The surface this nanobody covers is a patchwork of strands, flanking helices and loops, where hydrophobic side chains lie among charged ones and exposed backbone. It belongs to a PknH-like extracellular domain-containing protein from Streptomyces. All structures and binding changes here are computed predictions, not experimental observations.

Target: MNVRKAAVAIGASLALLSGCGGGTGEAPSLDAKQTVATLPDAKSVPGWEVSLEPVAYSLKKALSMGVGRCYGEAPDSCARVRFLGVSAFHQQGKPDLSFIVQTYKDSATAKSAYRAVWKGWKGRVPSSRPVNVGEVGEQRDAVAGLSASMAKDSKGTLVQVRVGSVIMLSMAESVPRIEMADSFLTKFATVFAQRADQVQEGKTPTAGLRGV

Starting nanobody: QVQLQESGGGLVQAGGSLRLSCTTSGFTISRLLASWFRQAPGEEREFVGAIAGSGDSTYYADSVKGRFTISRDNAKNTFYLQMNSLKTEDTAVYYCAARRSTYLGDFLGGLGAYWGQGTQVTVSS

The predicted pose of the binder on its target:
Amino acid sequence: MNVRKAAVAIGASLALLSGCGGGTGEAPSLDAKQTVATLPDAKSVPGWEVSLEPVAYSLKKALSMGVGRCYGEAPDSCARVRFLGVSAFHQQGKPDLSFIVQTYKDSATAKSAYRAVWKGWKGRVPSSRPVNVGEVGEQRDAVAGLSASMAKDSKGTLVQVRVGSVIMLSMAESVPRIEMADSFLTKFATVFAQRADQVQEGKTPTAGLRGV
Amino acid sequence: QVQLQESGGGLVQAGGSLRLSCTTSGFTISRLLASWFRQAPGEEREFVGAIAGSGDSTYYADSVKGRFTISRDNAKNTFYLQMNSLKTEDTAVYYCAARRSTYLGDFLGGLGAYWGQGTQVTVSS
Repeated sequence: MNVRKAAVAIGASLALLSGCGGGTGEAPSLDAKQTVATLPDAKSVPGWEVSLEPVAYSLKKALSMGVGRCYGEAPDSCARVRFLGVSAFHQQGKPDLSFIVQTYKDSATAKSAYRAVWKGWKGRVPSSRPVNVGEVGEQRDAVAGLSASMAKDSKGTLVQVRVGSVIMLSMAESVPRIEMADSFLTKFATVFAQRADQVQEGKTPTAGLRGV
Repeated sequence: QVQLQESGGGLVQAGGSLRLSCTTSGFTISRLLASWFRQAPGEEREFVGAIAGSGDSTYYADSVKGRFTISRDNAKNTFYLQMNSLKTEDTAVYYCAARRSTYLGDFLGGLGAYWGQGTQVTVSS
């Protein structure tokens, strides 16, 4: 027997049939409970008090309530969104934290929506400048500027990330301004993206500031 | 305290126009998200449109897009809803809502906002 005798053909008994089914990297379509589970919660941000418990709305409900980015100059900002979710936190001496998730039927849909969603969010930040957030998620953008109040003594930072079929916004805002390092919001956006990845894998998410 | 008062409601024929006003106090109006909602009898309150942030960014529900226009006048502390090409299905009580513009607040819209008491708009055929 020579050097090639150990080349055993592993049968196509598993993922190969899934690949033949056109497995082009489509992320799962999240339901309402899974959408809520992607959001940072009290356990994932220890030391922060809840301002808004994780909650999600179907697009239809959100439209009737005027919730979300379902209107404005970016006419496709809510097109093809399945669920909109939000959670929010506060801590004395820190900027207010908020997290928004928008879920889509698949990764291709979320990817195609990403730029329009970002254009809408970036356009709401007065005096914005780009911020580097490193290698968070599959797509990412960030800006810092004034809060939506436009007060000159304010600060706001937005980070938008996509992982699979979800687009995530992490937001920090203060009036009067509270200066934080760029890494302040990046770590929360990272936790958010990790939770979204875990949920899309069919897991109960465990990612948080104290988890690795 | 924030107070909102709507005015300008009334009876109008289909195809007509009407302008609603929402006068605010207790805010710096240039820093507000202002929203319009409506509620027809026996229906849930529904979003009509909003004006927010710098540059007077405006948003409209699909049912009113191209027919309704939201604006503000900072000198008068007033938001407006200009309603054109009115239809009988536009008959409702119209509400003004306002809140301080924040990233979260702009997402939430009318949830947790201050609300006026409403003004009746009736569109006859």

Numbering is sequential along each chain, not by an antibody scheme. The binder's third recognition loop, CDR3, makes most of the starting contacts. Each variant is built on the incumbent, the best design so far.

## Variant 1: Positions 52, 102 and 107

The binder takes Ala52 to Gln in CDR2, with Thr102 to Val and Phe107 to Lys in CDR3. Ala52 grazes target Arg124, Thr102 meets Glu173, and Phe107 sits among target Val67, Gly68, Leu84, Ile100 and Trp121. Predicted affinity falls sharply, and the binder cannot be placed reliably. A charge in that hydrophobic pocket is the likeliest cause, though it is not tested alone.

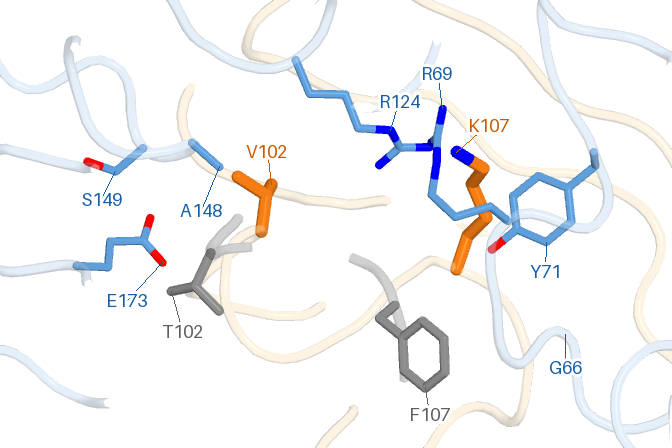
Phe107 to Lys and Thr102 to Val, laid onto the earlier pose near target Arg69, Arg124 and Glu173, with old side chains gray, new ones orange and the target blue. Dashes in these pictures mark polar contacts in a single prediction; only those that persist from model to model count as bonds in the text.

## Variant 2: Positions 57 and 103

Ser57 to Arg changes a CDR2 residue that brushes target Glu73. Tyr103 to Ala removes a ring lying against target Val125, Ala148, Leu158, Met171 and their neighbors. Predicted affinity holds about level, and the starting design stays. Ala103 retains Met171 and a backbone hydrogen bond to Glu173, while Arg57 approaches the like-charged target Arg69 and Arg124. The tyrosine ring may matter less than its extensive contacts suggest.

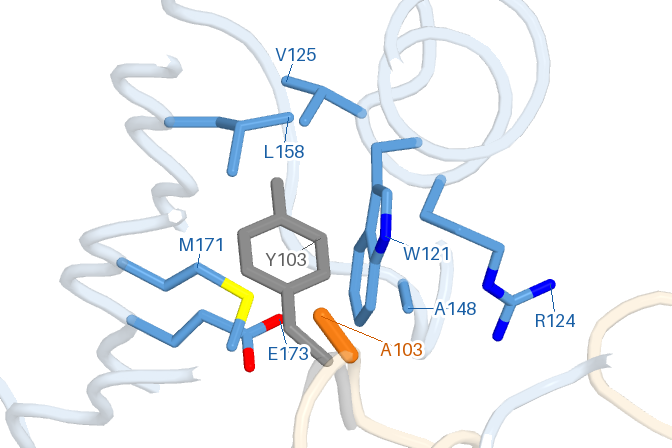
Tyr103 to Ala beside target Val125, Met171 and Glu173.

## Variant 3: Positions 54, 102 and 104

Ser54 to Gly in CDR2, Thr102 to Ser and Leu104 to Ile alter residues touching target Met150, Glu173 and Ser98, respectively. The calculation sees little difference, so none is kept. Ile104 also reaches target Ile100, Trp121 and Met171, while the smaller residues loosen their contacts. Gains and losses may cancel.

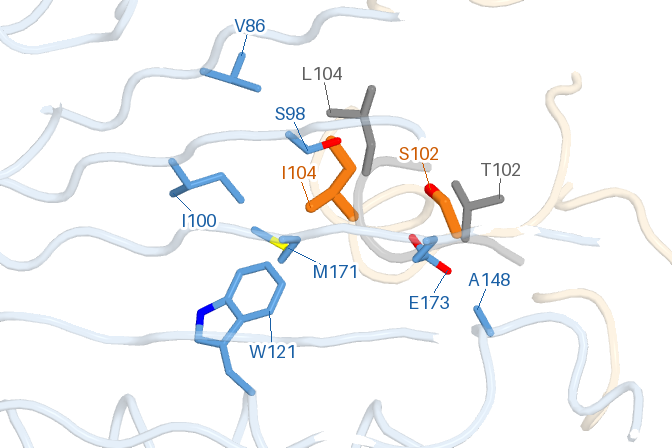
Leu104 to Ile and Thr102 to Ser near target Ser98, Ile100 and Glu173.

## Variant 4: Positions 54, 57 and 101

Next come Ser54 to Phe, Ser57 to Asn and Ser101 to Gly. Ser54 rests on target Met150, Ser57 skims Glu73, and Ser101 pairs backbones with target Ser149. Predicted affinity decreases. The binder shifts, Phe54 and Asn57 find no lasting partner, and the Ser149 bond disappears. Bulk at 54 or flexibility at 101 could be responsible.

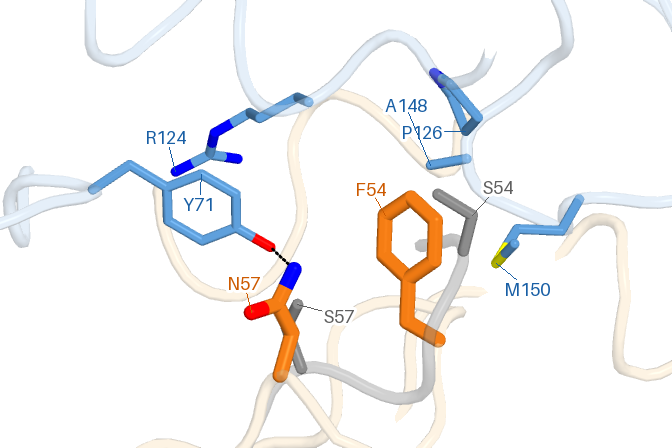
Ser54 to Phe and Ser57 to Asn near target Tyr71, Arg124 and Met150, with the old binder laid onto the new pose.

## Variant 5: Positions 103, 107 and 108

Tyr103 to Phe removes a hydroxyl from a residue bonded to the backbone of target Leu146. Phe107 to Tyr adds one in the hydrophobic pocket, and Leu108 to Ile reshapes a side chain grazing target Val86. The calculation disfavors the set. Tyr107 bonds to target Gln102 and Ile108 settles against Val86, but the Leu146 bond and the contact from binder Leu111 to target Met65 vanish, perhaps outweighing those gains.

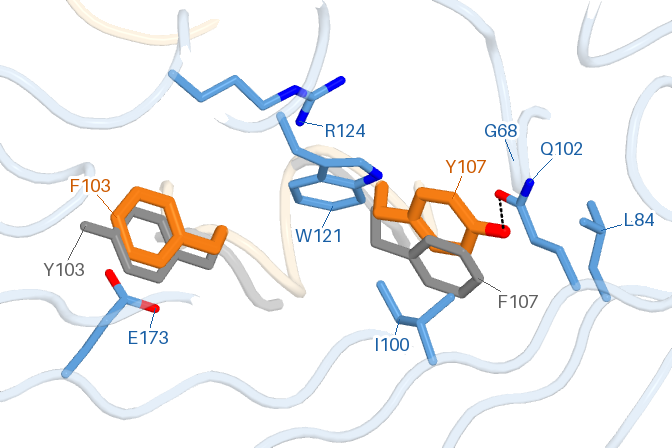
Tyr103 to Phe and Phe107 to Tyr among target Gln102, Trp121 and Glu173.

## Variant 6: Positions 103 and 104

Tyr103 to Leu and Leu104 to Ala shrink adjacent residues, the first spread across target Val125, Ala148 and Met171, the second against Ser98. Predicted affinity rises, making this the incumbent. Leu103 lies against target Arg124, Val125 and Glu173, and both new residues bond to Glu173 through their backbones. Smaller side chains may let the loop settle around that carboxylate, though the credit belongs to the pair.

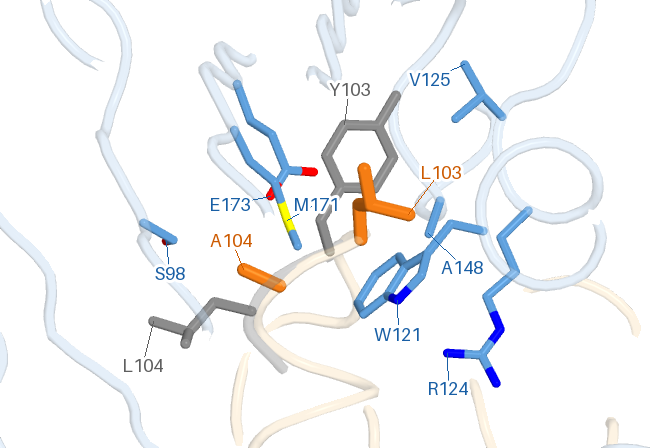
Tyr103 to Leu and Leu104 to Ala near target Arg124, Val125 and Glu173.

## Variant 7: Positions 101 and 107

Ser101 to Thr branches the residue whose backbone pairs with target Ser149, and Phe107 to Leu removes the ring from the pocket. Predicted affinity decreases steeply. In a shifted pose, Thr101 loses Ser149, while Leu107 keeps target Ile100 and Trp121 but misses Val67 and Leu84. Leucine may fill the pocket poorly, or threonine may distort the loop.

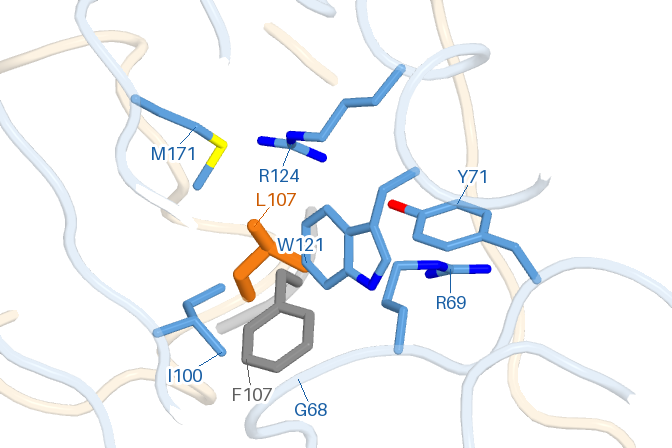
Phe107 to Leu beside target Gly68, Ile100 and Trp121.

## Variant 8: Positions 103, 104 and 107

Leu103 to Tyr and Ala104 to Tyr enlarge the residues bonded to target Glu173, while Phe107 to Tyr changes the pocket ring. This variant is disfavored by the calculation. The binder moves and both backbone bonds to Glu173 go, with Tyr107 bonding there instead and Tyr104 meeting target Ser149. Neighboring rings at 103 and 104 probably crowd the site.

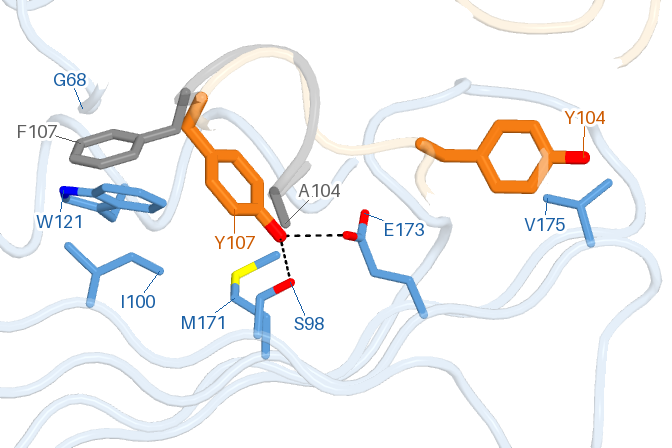
Phe107 to Tyr and Ala104 to Tyr near target Trp121, Met171 and Glu173.

## Variant 9: Positions 100, 103 and 111

Arg100 to Lys, Leu103 to Tyr and Leu111 to Val all lie in CDR3. Arg100 has no stable partner, Leu103 touches target Arg124, Val125 and Glu173, and Leu111 meets target Leu52. Predicted affinity falls. Val111 adds target Tyr57 and Val67, but Tyr103 moves its backbone bond from Glu173 to Arg124, and binder Phe107 loses Val67 and Leu84. The loop seems less well seated.

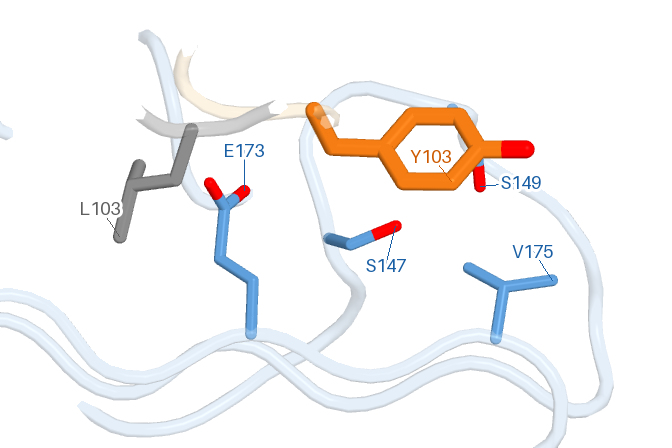
Leu103 to Tyr near target Glu173 and Val175, with the old binder laid onto the new pose.

## Variant 10: Positions 102, 103 and 107

Thr102 to Lys changes a residue lightly touching target Ser149 and Glu173. Leu103 to His and Phe107 to His replace the side chains against target Val125 and in the pocket. The calculation strongly disfavors them. His107 bonds to target Ser98, but the pose changes, leaving Lys102 and His103 only glancing contacts around target Asp96. Polar rings probably suit these largely hydrophobic sites poorly.

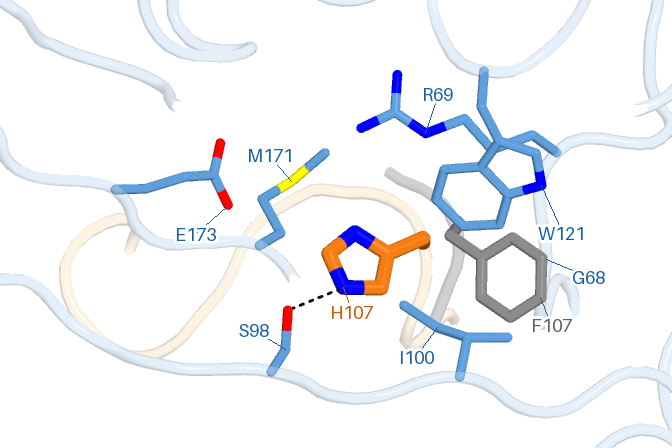
Phe107 to His among target Ser98, Ile100 and Trp121.

## Variant 11: Positions 54 and 107

Ser54 to Ala alters a residue now only skimming target Ser149 and Met150, and Phe107 to Tyr revisits the pocket. Predicted affinity is essentially unchanged, and the incumbent stays. Ala54 remains peripheral, while Tyr107 keeps target Ile100 and Trp121 and bonds to Gln102. That bond may just repay the cost of burying a hydroxyl.

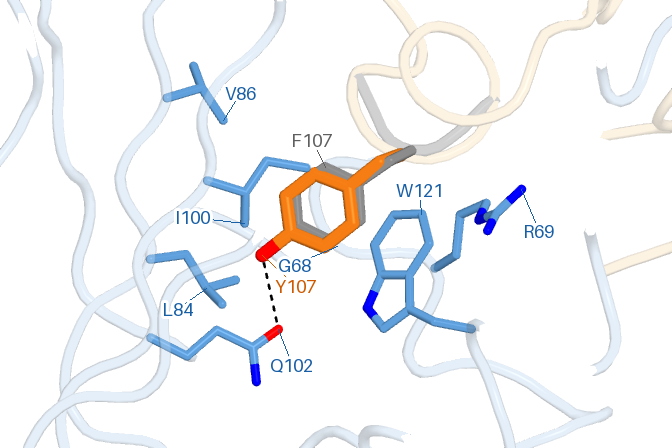
Phe107 to Tyr with target Ile100, Gln102 and Trp121.

## Variant 12: Positions 107 and 109

Phe107 to Tyr, in the pocket, now accompanies Gly109 to Ala, at a residue brushing target Gly66. Predicted affinity hardly moves, so neither is retained. Ala109 pairs backbones with Gly66, and Tyr107 trades target Val67, Leu84 and Ile100 for Arg69, Tyr71 and Arg124. It looks like an even exchange.

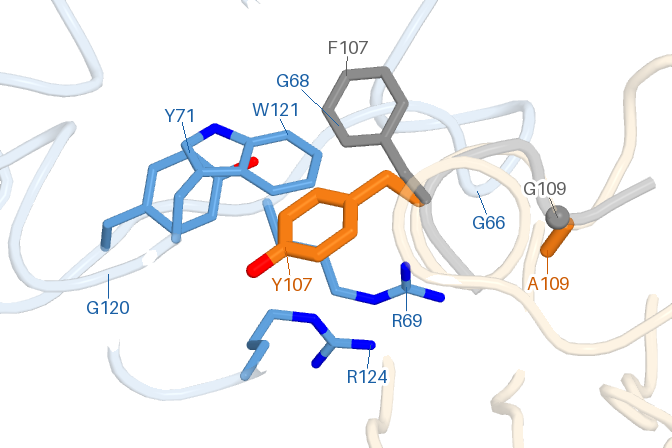
Phe107 to Tyr and Gly109 to Ala near target Gly66, Arg69 and Trp121.

## Variant 13: Positions 58, 100 and 110

Thr58 to Ser in CDR2 and Arg100 to Ser change residues without lasting target partners, while Gly110 to Pro changes one grazing target Met65. The calculation has no clear preference, and the incumbent stands. Pro110 lies along target Met65, Gly66 and Val67, but binder Phe107 loses Val67 and binder Tyr59 loses target Tyr71, plausibly offsetting this.

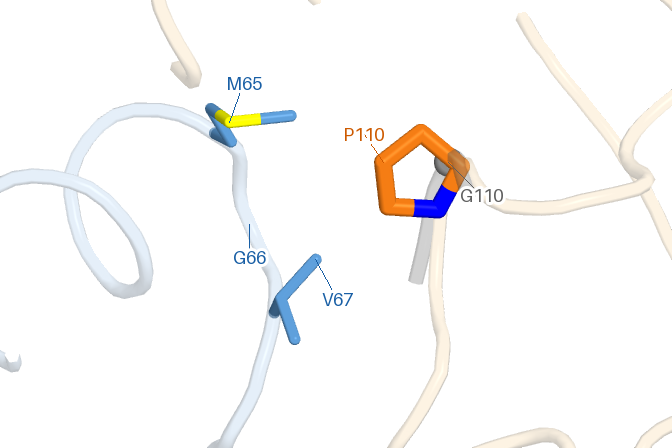
Gly110 to Pro beside target Met65, Gly66 and Val67.

## Variant 14: Positions 29, 107 and 109

Ile29 to Leu, at a CDR1 residue with no persistent target contact, joins Phe107 to Tyr in the pocket and Gly109 to Ala beside target Gly66. Predicted affinity increases, and all three are carried forward. Tyr107 lies against target Gly68, Arg69, Trp121 and Arg124, Ala109 bonds to Gly66, and binder Tyr59 gains a hydrogen bond to Arg124. Only Leu29 separates this from variant 12, yet it has no target partner, so direct contacts do not explain its effect.

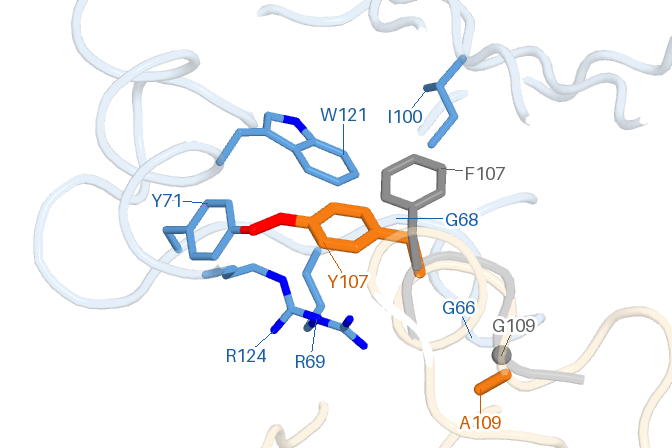
Phe107 to Tyr and Gly109 to Ala with target Gly66, Arg69 and Arg124.

## Variant 15: Positions 103, 107 and 108

The substitutions are Leu103 to Phe, Tyr107 to Phe and Leu108 to Ile. Leu103 and Tyr107 both touch target Trp121 and Arg124, and Leu108 rests on Val86. Predicted affinity falls. Phe103 reaches target Leu158, Phe107 returns to Leu84 and Ile100 without its backbone bond to Gly68, and Ile108 moves to Val67. Losing that bond and the packing around Arg124 may be the cost.

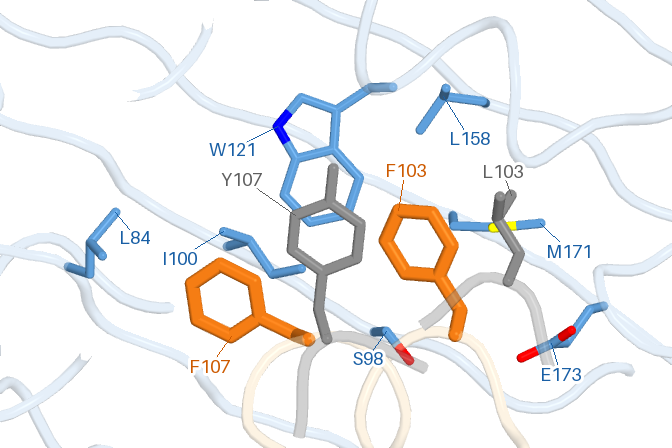
Leu103 to Phe and Tyr107 to Phe near target Ile100, Trp121 and Leu158.

## Variant 16: Positions 101, 103 and 107

Ser101 to Asp charges a currently unengaged residue. Leu103 to His and Tyr107 to Arg replace the side chains against target Trp121 and Arg124. The result is strongly disfavored by the calculation, with no dependable placement to inspect. One plausible problem is repulsion between Arg107 and target Arg69 and Arg124.

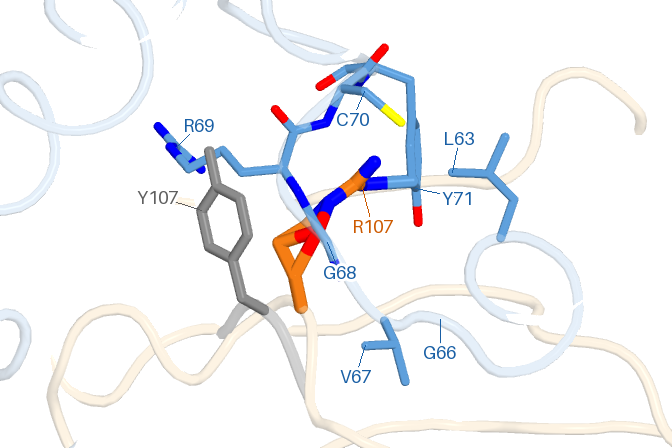
Tyr107 to Arg near target Gly68, Arg69 and Tyr71.

## Variant 17: Positions 52, 54 and 100

Ala52 to Leu, Ser54 to Ala and Arg100 to Lys affect the rim, where only Ser54 of the three makes even a light contact, with target Ser149. The calculation favors this variant, which becomes the incumbent. Leu52 grazes target Arg124, Ala54 rests on Ser149 and Met150, and Lys100 forms a salt bridge with target Asp96. Ala54 and Lys100 made no such firm contacts in earlier variants, so the benefit probably depends on context.

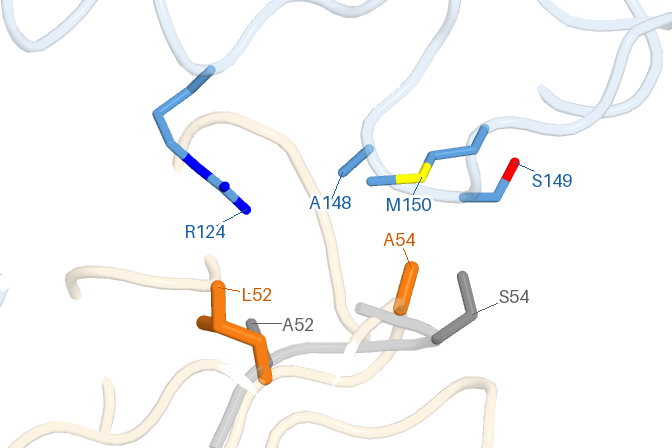
Ser54 to Ala and Ala52 to Leu near target Arg124, Ser149 and Met150.

## Variant 18: Positions 31, 103 and 110

Arg31 to Glu reverses an unengaged CDR1 charge. Leu103 to Val shortens the side chain against target Val125 and Ala148, and Gly110 to Pro replaces a residue now pairing backbones with target Met65. Predicted affinity falls steeply. Glu31 stays unengaged and Val103 keeps its bond to target Glu173, but the Met65 bond is gone and binder Phe37 also loses Met65. Proline, which lacks an amide hydrogen, may cost more here than in variant 13, where there was no such bond to lose.

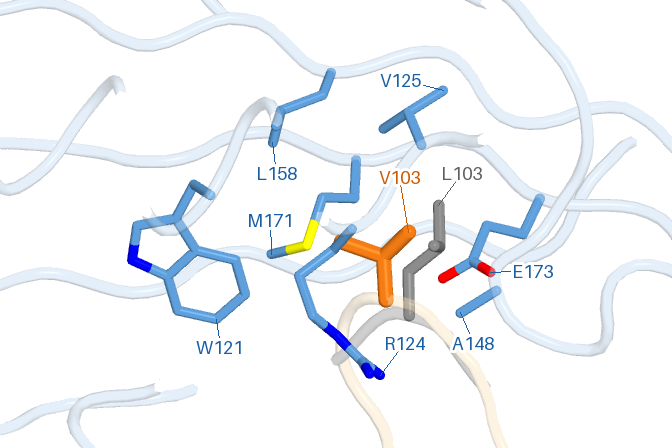
Leu103 to Val among target Trp121, Val125 and Glu173.

## What this target wants

The best design is variant 17, whose predicted affinity is far above that of the start and whose interface is confidently modelled. It carries Ile29 to Leu, Ala52 to Leu, Ser54 to Ala, Arg100 to Lys, Tyr103 to Leu, Leu104 to Ala, Phe107 to Tyr and Gly109 to Ala.

Final nanobody: QVQLQESGGGLVQAGGSLRLSCTTSGFTLSRLLASWFRQAPGEEREFVGAILGAGDSTYYADSVKGRFTISRDNAKNTFYLQMNSLKTEDTAVYYCAARKSTLAGDYLAGLGAYWGQGTQVTVSS

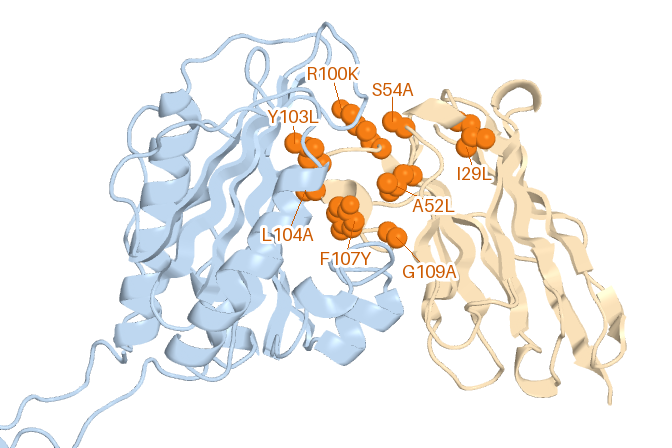
The final complex, with the target pale blue, the binder pale orange and side chains that differ from the start as orange spheres.

The predictions favor a CDR3 that uses its backbone, with binder positions 107, 109 and 110 bonding to target Gly68, Gly66 and Met65, and position 103 to Glu173. They favor Tyr or Phe at 107 against target Trp121, leucine at 103 paired with alanine at 104, and small residues at 109 and 110. Binder Leu108 and Leu111 cover hydrophobic surface around target Val86, Met65 and Val67.

Around this core, binder Lys100, Asp106 and Glu44 meet opposite charges on target Asp96, Arg124 and Lys61. A small Ala54 fits against target Met150, while the binder's Phe37, Phe47 and Tyr59 cover target Met65 and Tyr71.

The calculation disfavors variants with a positive charge, histidine or leucine at 107, and those that replace Leu103 with a ring or valine. Bulk at 54 is also suspect, as is proline where the backbone already bonds to the target. Each of these was tested alongside other substitutions, so they are patterns in the predictions and not isolated effects.